The nanobody in this design covers two helical stretches of its target, a DUF3783 domain-containing protein from Clostridium, along with the strands beside them. The surface mixes hydrophobic side chains with charged ones.

Target sequence: MIGLNRKVLLVYGFNEEEKSILKKLVIENKIPSFKCIDKSMATNSLECILCDVDNSKYYGELPEEKVVLFNSCKDKEVTKAISTIKENISMDVIFAMVTETSVKWSFKELLEHLIEEREWFKNNSK

Starting nanobody: QVQLVESGGGSVQAGGSLRLSCAASGSTDGVFIFGWFRQAPGKEREGVAALDSVYDATYYADSVKGRFTVSLDNAKNTVYLQMNSLKPEDTALYYCAAAKRLFSPRPRAEDFNYWGQGTQVTVSA

Predicted complex (target, then binder):
Amino acid sequence: MIGLNRKVLLVYGFNEEEKSILKKLVIENKIPSFKCIDKSMATNSLECILCDVDNSKYYGELPEEKVVLFNSCKDKEVTKAISTIKENISMDVIFAMVTETSVKWSFKELLEHLIEEREWFKNNSK
Amino acid sequence: QVQLVESGGGSVQAGGSLRLSCAASGSTDGVFIFGWFRQAPGKEREGVAALDSVYDATYYADSVKGRFTVSLDNAKNTVYLQMNSLKPEDTALYYCAAAKRLFSPRPRAEDFNYWGQGTQVTVSA
Repeated sequence: MIGLNRKVLLVYGFNEEEKSILKKLVIENKIPSFKCIDKSMATNSLECILCDVDNSKYYGELPEEKVVLFNSCKDKEVTKAISTIKENISMDVIFAMVTETSVKWSFKELLEHLIEEREWFKNNSK
Repeated sequence: QVQLVESGGGSVQAGGSLRLSCAASGSTDGVFIFGWFRQAPGKEREGVAALDSVYDATYYADSVKGRFTVSLDNAKNTVYLQMNSLKPEDTALYYCAAAKRLFSPRPRAEDFNYWGQGTQVTVSA
């Protein structure tokens, strides 16, 4: 799949001011470029989103979370992007990697999974 | 390749304390999850504690909650397991593990890419 090798951040839940900061960070801090996911894309698979193929529009609700998904990024790029975004935008961001498994999930399924994992971890950490 | 080297194991009486260390070296960029596992003779390896360095979040098995503490020194690439109020049931070979993984800090052995050689902890009654 050509889109699976695309070095890109998939970002969700950032407002326009935050997206403007992200664009600046791509240029100045050399973090990978990004593509925005909006609520209407929620039922499309990450594979479709990465290949710019829209199958359907979603009209329902999604959790209001800030999410950054790394696709085909090198280890140093991931490490730097996380610290850069936390320092310049928000500490409250869900970071995850796109994997051979998750790439086939819809964004909605993935987001719900990530939130469940975060809630499980909070409830089991003291 | 990431190398993990444990130290700090030993023998202690019940109620005592030990601090395990795990030094990580090599290509450690992208390593965000650290875990401690243990295996007693004749038993399956079990997750004891884990740390997600992105969220500064920790996990503990029910059998060790309140007694064990996992922490990370980023400057030294060293993760620690402080073990207090030790019990004979804590006797095991303790392994450090690490993963180049974001999210899902539950300490399942299959989720970890790198493993140390282990350090023995023996707790006498």

Residues are numbered sequentially along each chain, without an antibody numbering scheme. The binder's CDR1 loop meets the target helix bearing D75, V78, T79 and I82. CDR2 and CDR3 reach the strand around F95 and the helix bearing E117, W120 and F121.

All structures and effects here come from computer prediction, not experiment. Each variant mutates the best design so far, the incumbent, and is compared with it.

## Variant 1: S104F

S104, in the binder's CDR3, only grazes the target's E117. Phenylalanine here is predicted to be helpful, and S104F joins the incumbent. The ring just brushes the target's F121, while the binder's K100 stops packing against D75. These contacts do little to explain the gain.

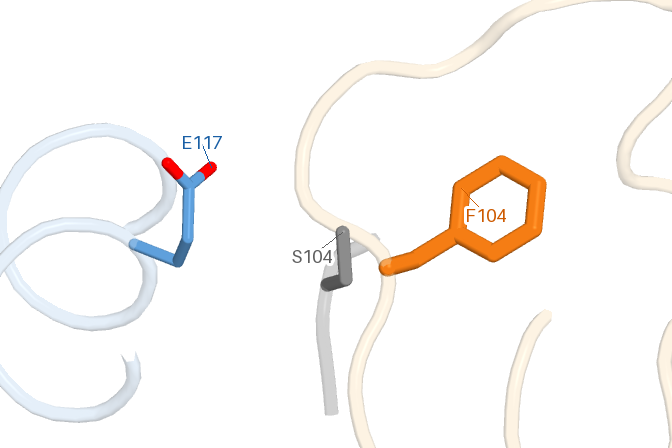
S104F near the target's E117, with the old side chain gray, the new one orange and target residues blue. Each close-up shows one of several predicted models, with close polar atoms joined by dashes; the text counts only contacts that most of the models share.

## Variant 2: Y55L

In CDR2, Y55 rests on the target's I94 and hydrogen-bonds to the backbone of F95. With leucine, the nanobody is much less likely to bind, by the model, and has no reliable pose. Leucine's side chain cannot hydrogen-bond, which may cost the loop its hold on the strand.

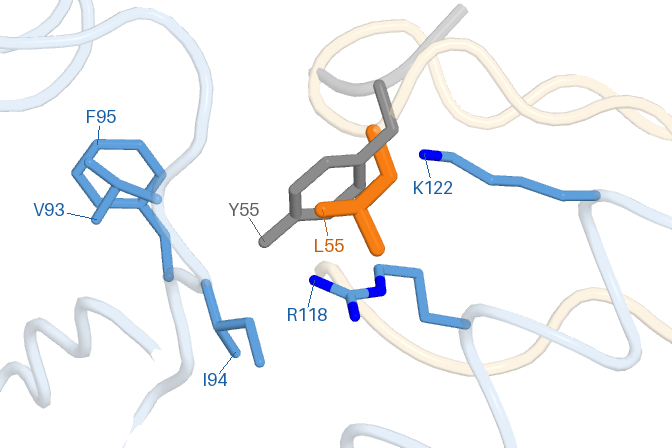
Y55L overlaid on the earlier pose, near the target's I94 and F95.

## Variant 3: L102F

CDR3's L102 sits in a hydrophobic pocket formed by the target's F70, I82, F95, A96 and M97. Phenylalanine is expected to reduce affinity sharply. No convincing pose emerges, perhaps because a rigid ring is too large for the space.

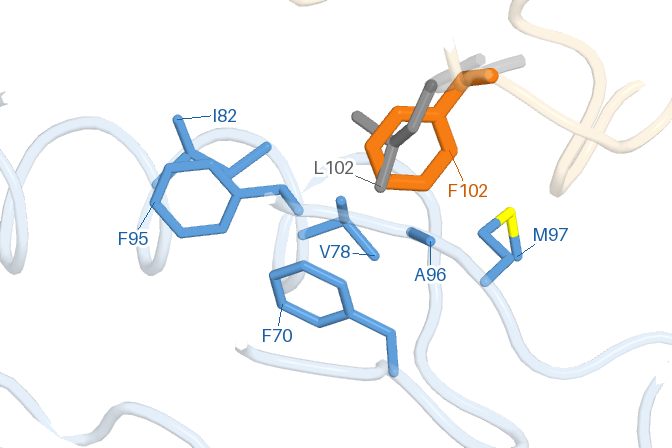
L102F among the target's F70, I82, F95, A96 and M97.

## Variant 4: D29S

D29, in CDR1, lies against the target's D75 and K76. The serine variant is expected to be a far weaker binder, and its placement is uncertain. Losing a negative charge near K76 could matter, though the incumbent shows no salt bridge there.

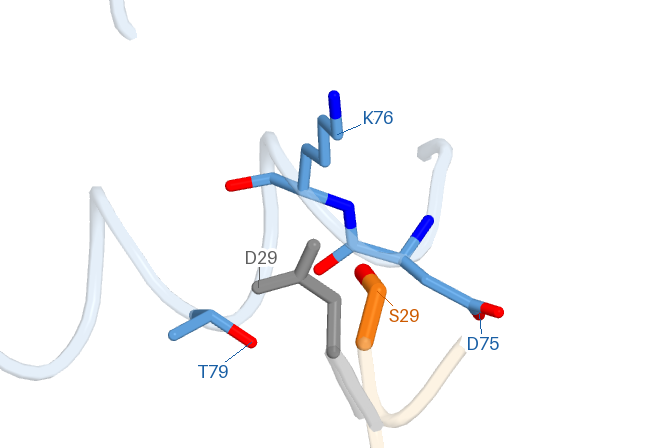
D29S overlaid on the earlier pose, beside the target's D75, K76 and T79.

## Variant 5: F32H and Y55R

F32, in CDR1, covers the target's V78, T79 and I82, while Y55 holds the strand at I94 and F95. Changing both is predicted to be very harmful, leaving no dependable pose. Two aromatic contact residues become more polar, and either change could be responsible.

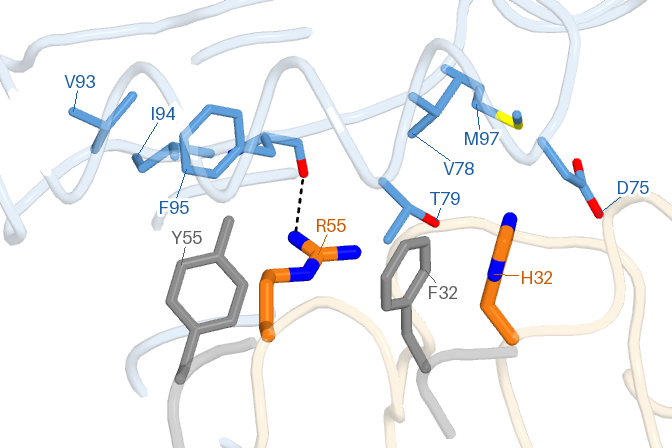
F32H and Y55R, with target residues including V78, T79, I94 and F95.

## Variant 6: R106M

In the incumbent, CDR3's R106 forms a salt bridge with the target's E117 and leans on W120. Methionine makes binding much less likely, by the model, which settles on no clear pose. The side chain stays long but loses its charge, so this design may depend on the salt bridge.

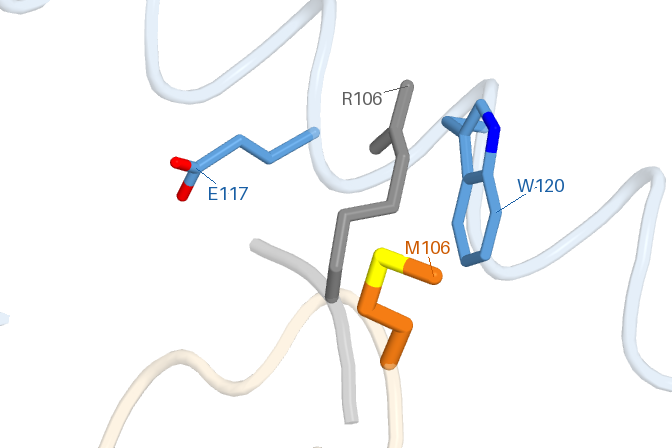
R106M beside the target's E117 and W120.

## Variant 7: A57E

The small A57 of CDR2 touches the target's F121. Glutamate is expected to reduce affinity. It still meets F121, and the binder's V54 gains contact with F95, but a charge against an aromatic ring probably costs more than that returns.

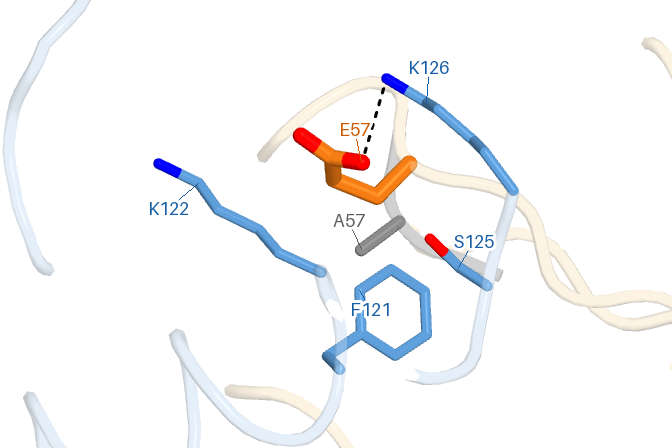
A57E near the target's F121, K122, S125 and K126.

## Variant 8: L51R and Y59D

Both positions are in CDR2: L51 has no lasting target contact, while Y59 spreads over the target's W120, F121 and N124. The pair is predicted to be harmful. D59 retains only F121, which the binder's P105 now touches too. The lost aromatic surface is a plausible cause, although R51, still without steady contact, might disturb the loop.

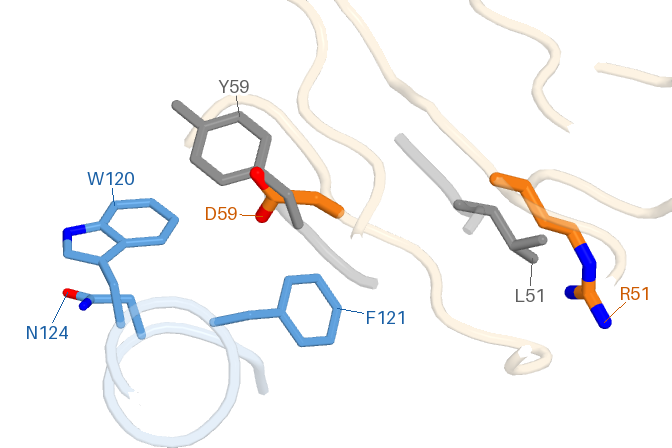
L51R and Y59D, with the target's W120, F121 and N124.

## Variant 9: F32N

This time F32, the ring lying over the target's V78, T79 and I82, changes alone. The result is expected to be a much weaker binder, with no trustworthy pose. Small, polar asparagine is presumably a poor cover for this largely hydrophobic helix face.

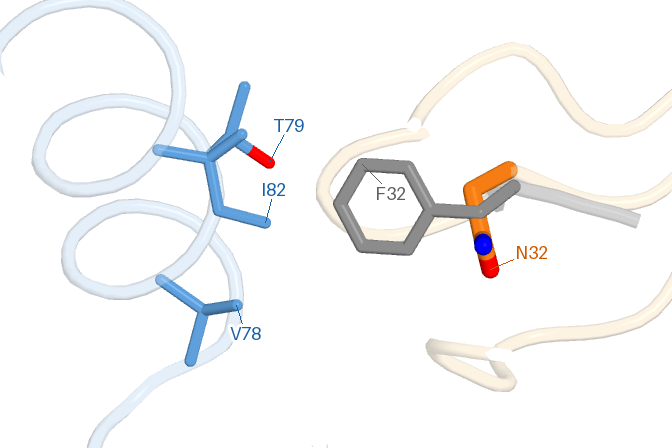
F32N facing the target's V78, T79 and I82.

## Variant 10: R106L

Leucine replaces the arginine that pairs with the target's E117 and rests on W120. A large drop in affinity is expected. L106 keeps the W120 contact but cannot form the salt bridge, suggesting that this packing alone is insufficient in the present incumbent.

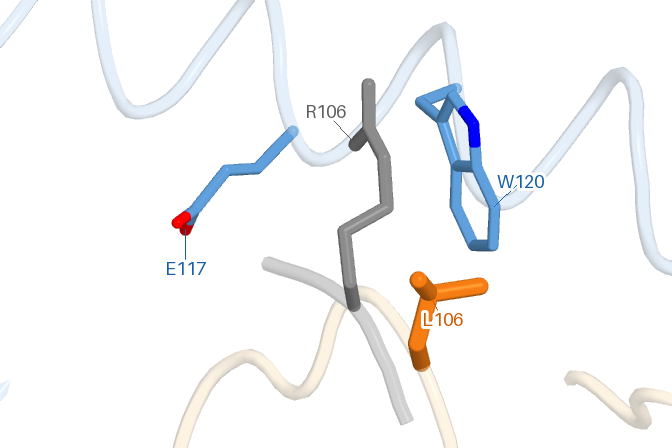
R106L next to the target's E117 and W120.

## Variant 11: R106E

Glutamate reverses the charge of R106, the binder's contact with E117 and W120. The mutation is predicted to be severely harmful, and no pose can be assigned with confidence. Attraction to the target's E117 probably turns into repulsion.

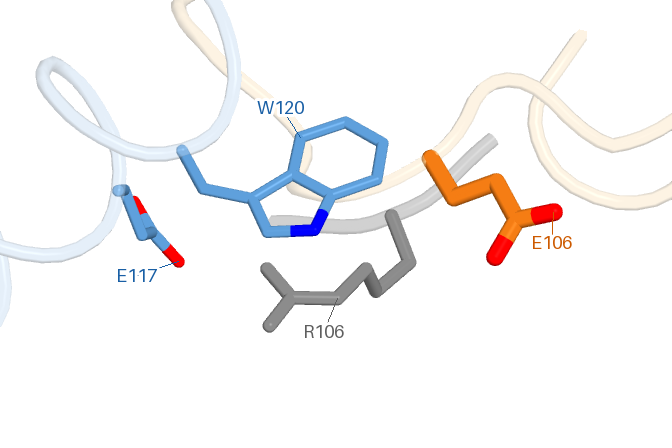
R106E with the target's E117 and W120.

## Variant 12: L102Y

Tyrosine takes the place of L102 in the target pocket lined by F70, I82, F95, A96 and M97. By the model, this variant is far less likely to bind, and its pose is unresolved. As with phenylalanine, crowding seems likely, now with a hydroxyl to bury as well.

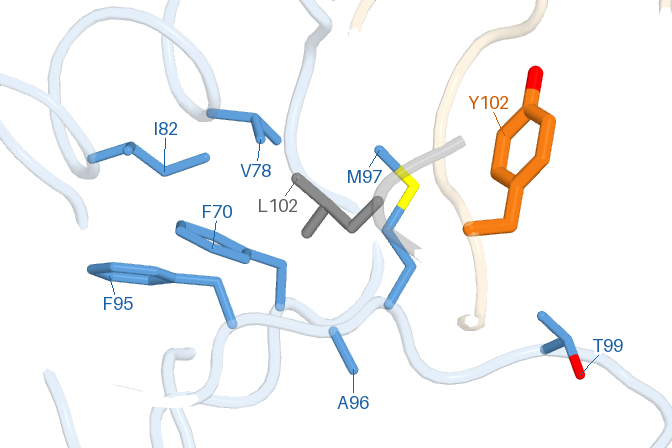
L102Y overlaid on the earlier pose, among target residues including F70, I82, F95 and M97.

## Variant 13: D52T and T58I

In CDR2, D52 contacts the target's F121, and T58 skims F121, N124, S125 and K126. The pair is predicted to be harmless but no improvement, so the incumbent stays. T52 loses steady contact, I58 skims only F121 and S125, and CDR1 slides from K76 and T79 toward D75. Neither original side chain appears essential.

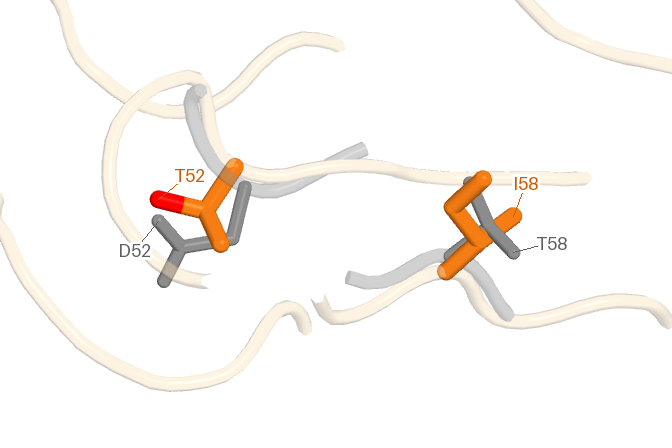
D52T and T58I, with the old binder overlaid on the new pose and no target residue close enough to draw.

## Variant 14: D52F

Here D52, which touches the target's F121, becomes phenylalanine. This is expected to reduce affinity greatly, and the model finds no reliable placement. Since the variant with threonine was tolerated, added bulk is a likelier cause than lost charge.

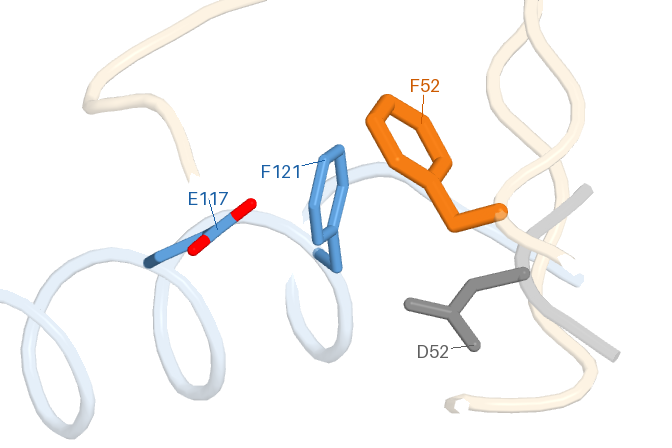
D52F near the target's E117 and F121.

## Variant 15: D52S and F103W

D52 meets the target's F121, while CDR3's F103 lies against L114 and R118. With both mutated, predicted affinity is essentially unchanged, and neither mutation is kept. S52 has no steady contact and W103 keeps only L114. The lost contacts may be worth little, unless the two effects cancel.

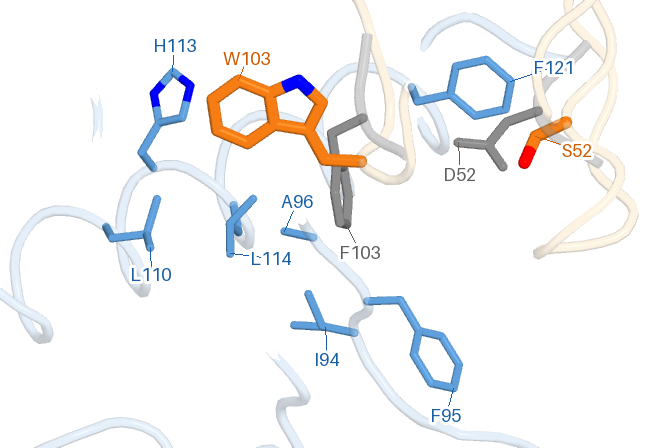
D52S and F103W, with target residues including F95, L114 and F121.

## Variant 16: F103G

Glycine removes the F103 side chain that rests on the target's L114 and R118. The variant is expected to be a stronger binder and becomes the incumbent. G103 only grazes E117, and the pose shifts. In CDR1, G30's backbone hydrogen bond moves from T79 to D75, and F32 also trades T79 for D75. D29 leaves K76 and sits near the like-charged D75. Less bulk or more flexibility may let CDR3 settle better, though the contacts alone do not show why.

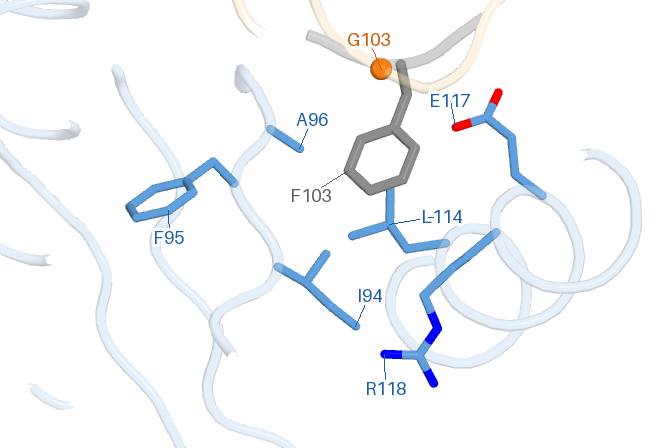
F103G near target residues including L114, E117 and R118.

## Variant 17: R108K

R108, in CDR3, makes no consistent contact with the target. Lysine is predicted to be harmful, despite preserving the charge. It makes no steady contact either, so the interface offers no explanation.

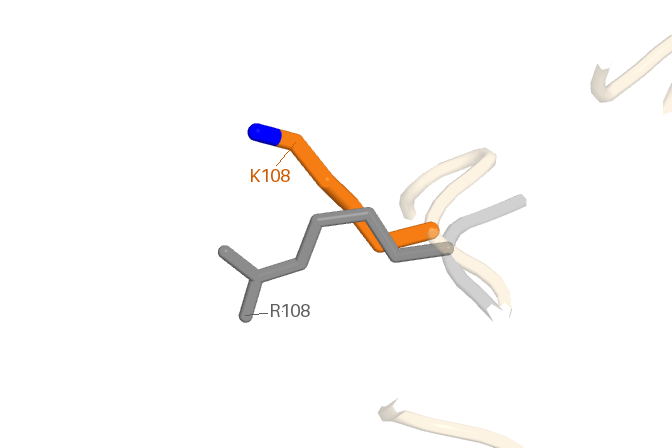
R108K, with no target residue close enough to draw.

## Variant 18: G30R and R106I

G30 hydrogen-bonds through its backbone to the target's D75. R106 now rests on W120, without its earlier salt bridge to E117. Together the mutations are expected to enhance affinity, and both are kept.

R30 forms a salt bridge with D75, packs against D75 and V78, and restores the backbone hydrogen bond to T79. I106 covers W120 and F121. D29 returns to K76, and F32 trades D75 and M97 for T79 and I82. Neither mutation is tested alone, so the credit cannot be divided. Replacing R106 may be affordable here because its salt bridge is already gone, or because R30 compensates.

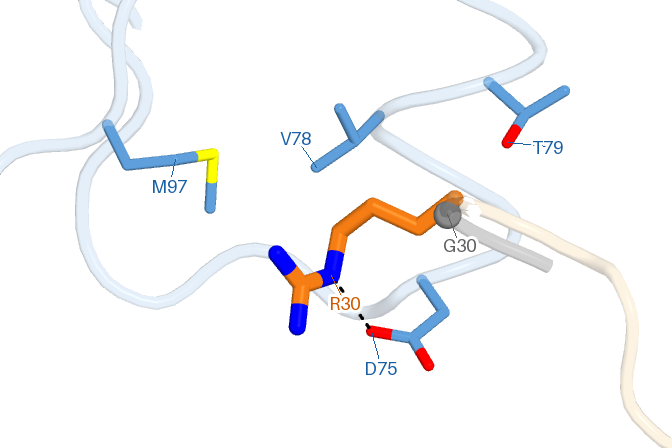
G30R, with the old binder overlaid on the new pose, beside the target's D75, V78, T79 and M97.

## The final design

The best design carries G30R, F103G, S104F and R106I. It has a confidently modelled interface and is expected to be a much stronger binder than the starting nanobody.

Final sequence: QVQLVESGGGSVQAGGSLRLSCAASGSTDRVFIFGWFRQAPGKEREGVAALDSVYDATYYADSVKGRFTVSLDNAKNTVYLQMNSLKPEDTALYYCAAAKRLGFPIPRAEDFNYWGQGTQVTVSA

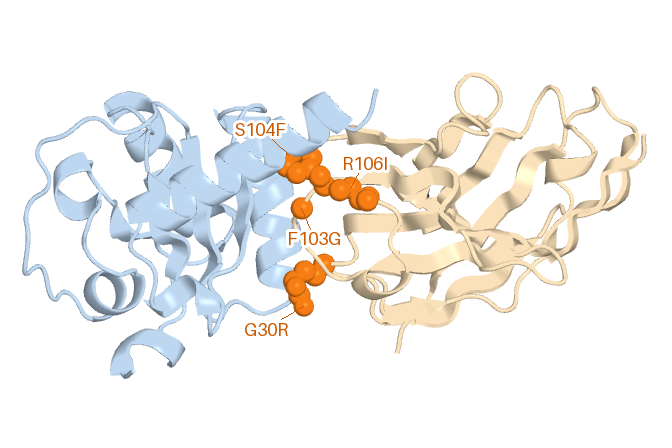
The final complex, with the target pale blue, the binder pale orange and side chains that differ from the start as orange spheres.

## What this target wants

The predictions favor leucine at binder position 102, in the hydrophobic pocket around the target's F95, and Y55 hydrogen-bonding to that strand's backbone. On the helix bearing D75, they favor an aromatic F32 over V78 and I82, with D29 beside K76. In the final design, R30 and K100 both supply positive charge to D75.

Around the target's W120 and F121, the favored design presents mostly nonpolar surface: A57, Y59, P105, I106 and F104, which now packs against E117, R118 and F121. Glycine is preferred at 103. Position 106 depends on context, with arginine favored while it pairs with E117 and isoleucine succeeding only as tested, alongside G103 and R30.

The predictions argue against aromatic rings at 102, bulk at 52, polar replacements at 32, negative charge at 57 or 106, and changing R108 to lysine.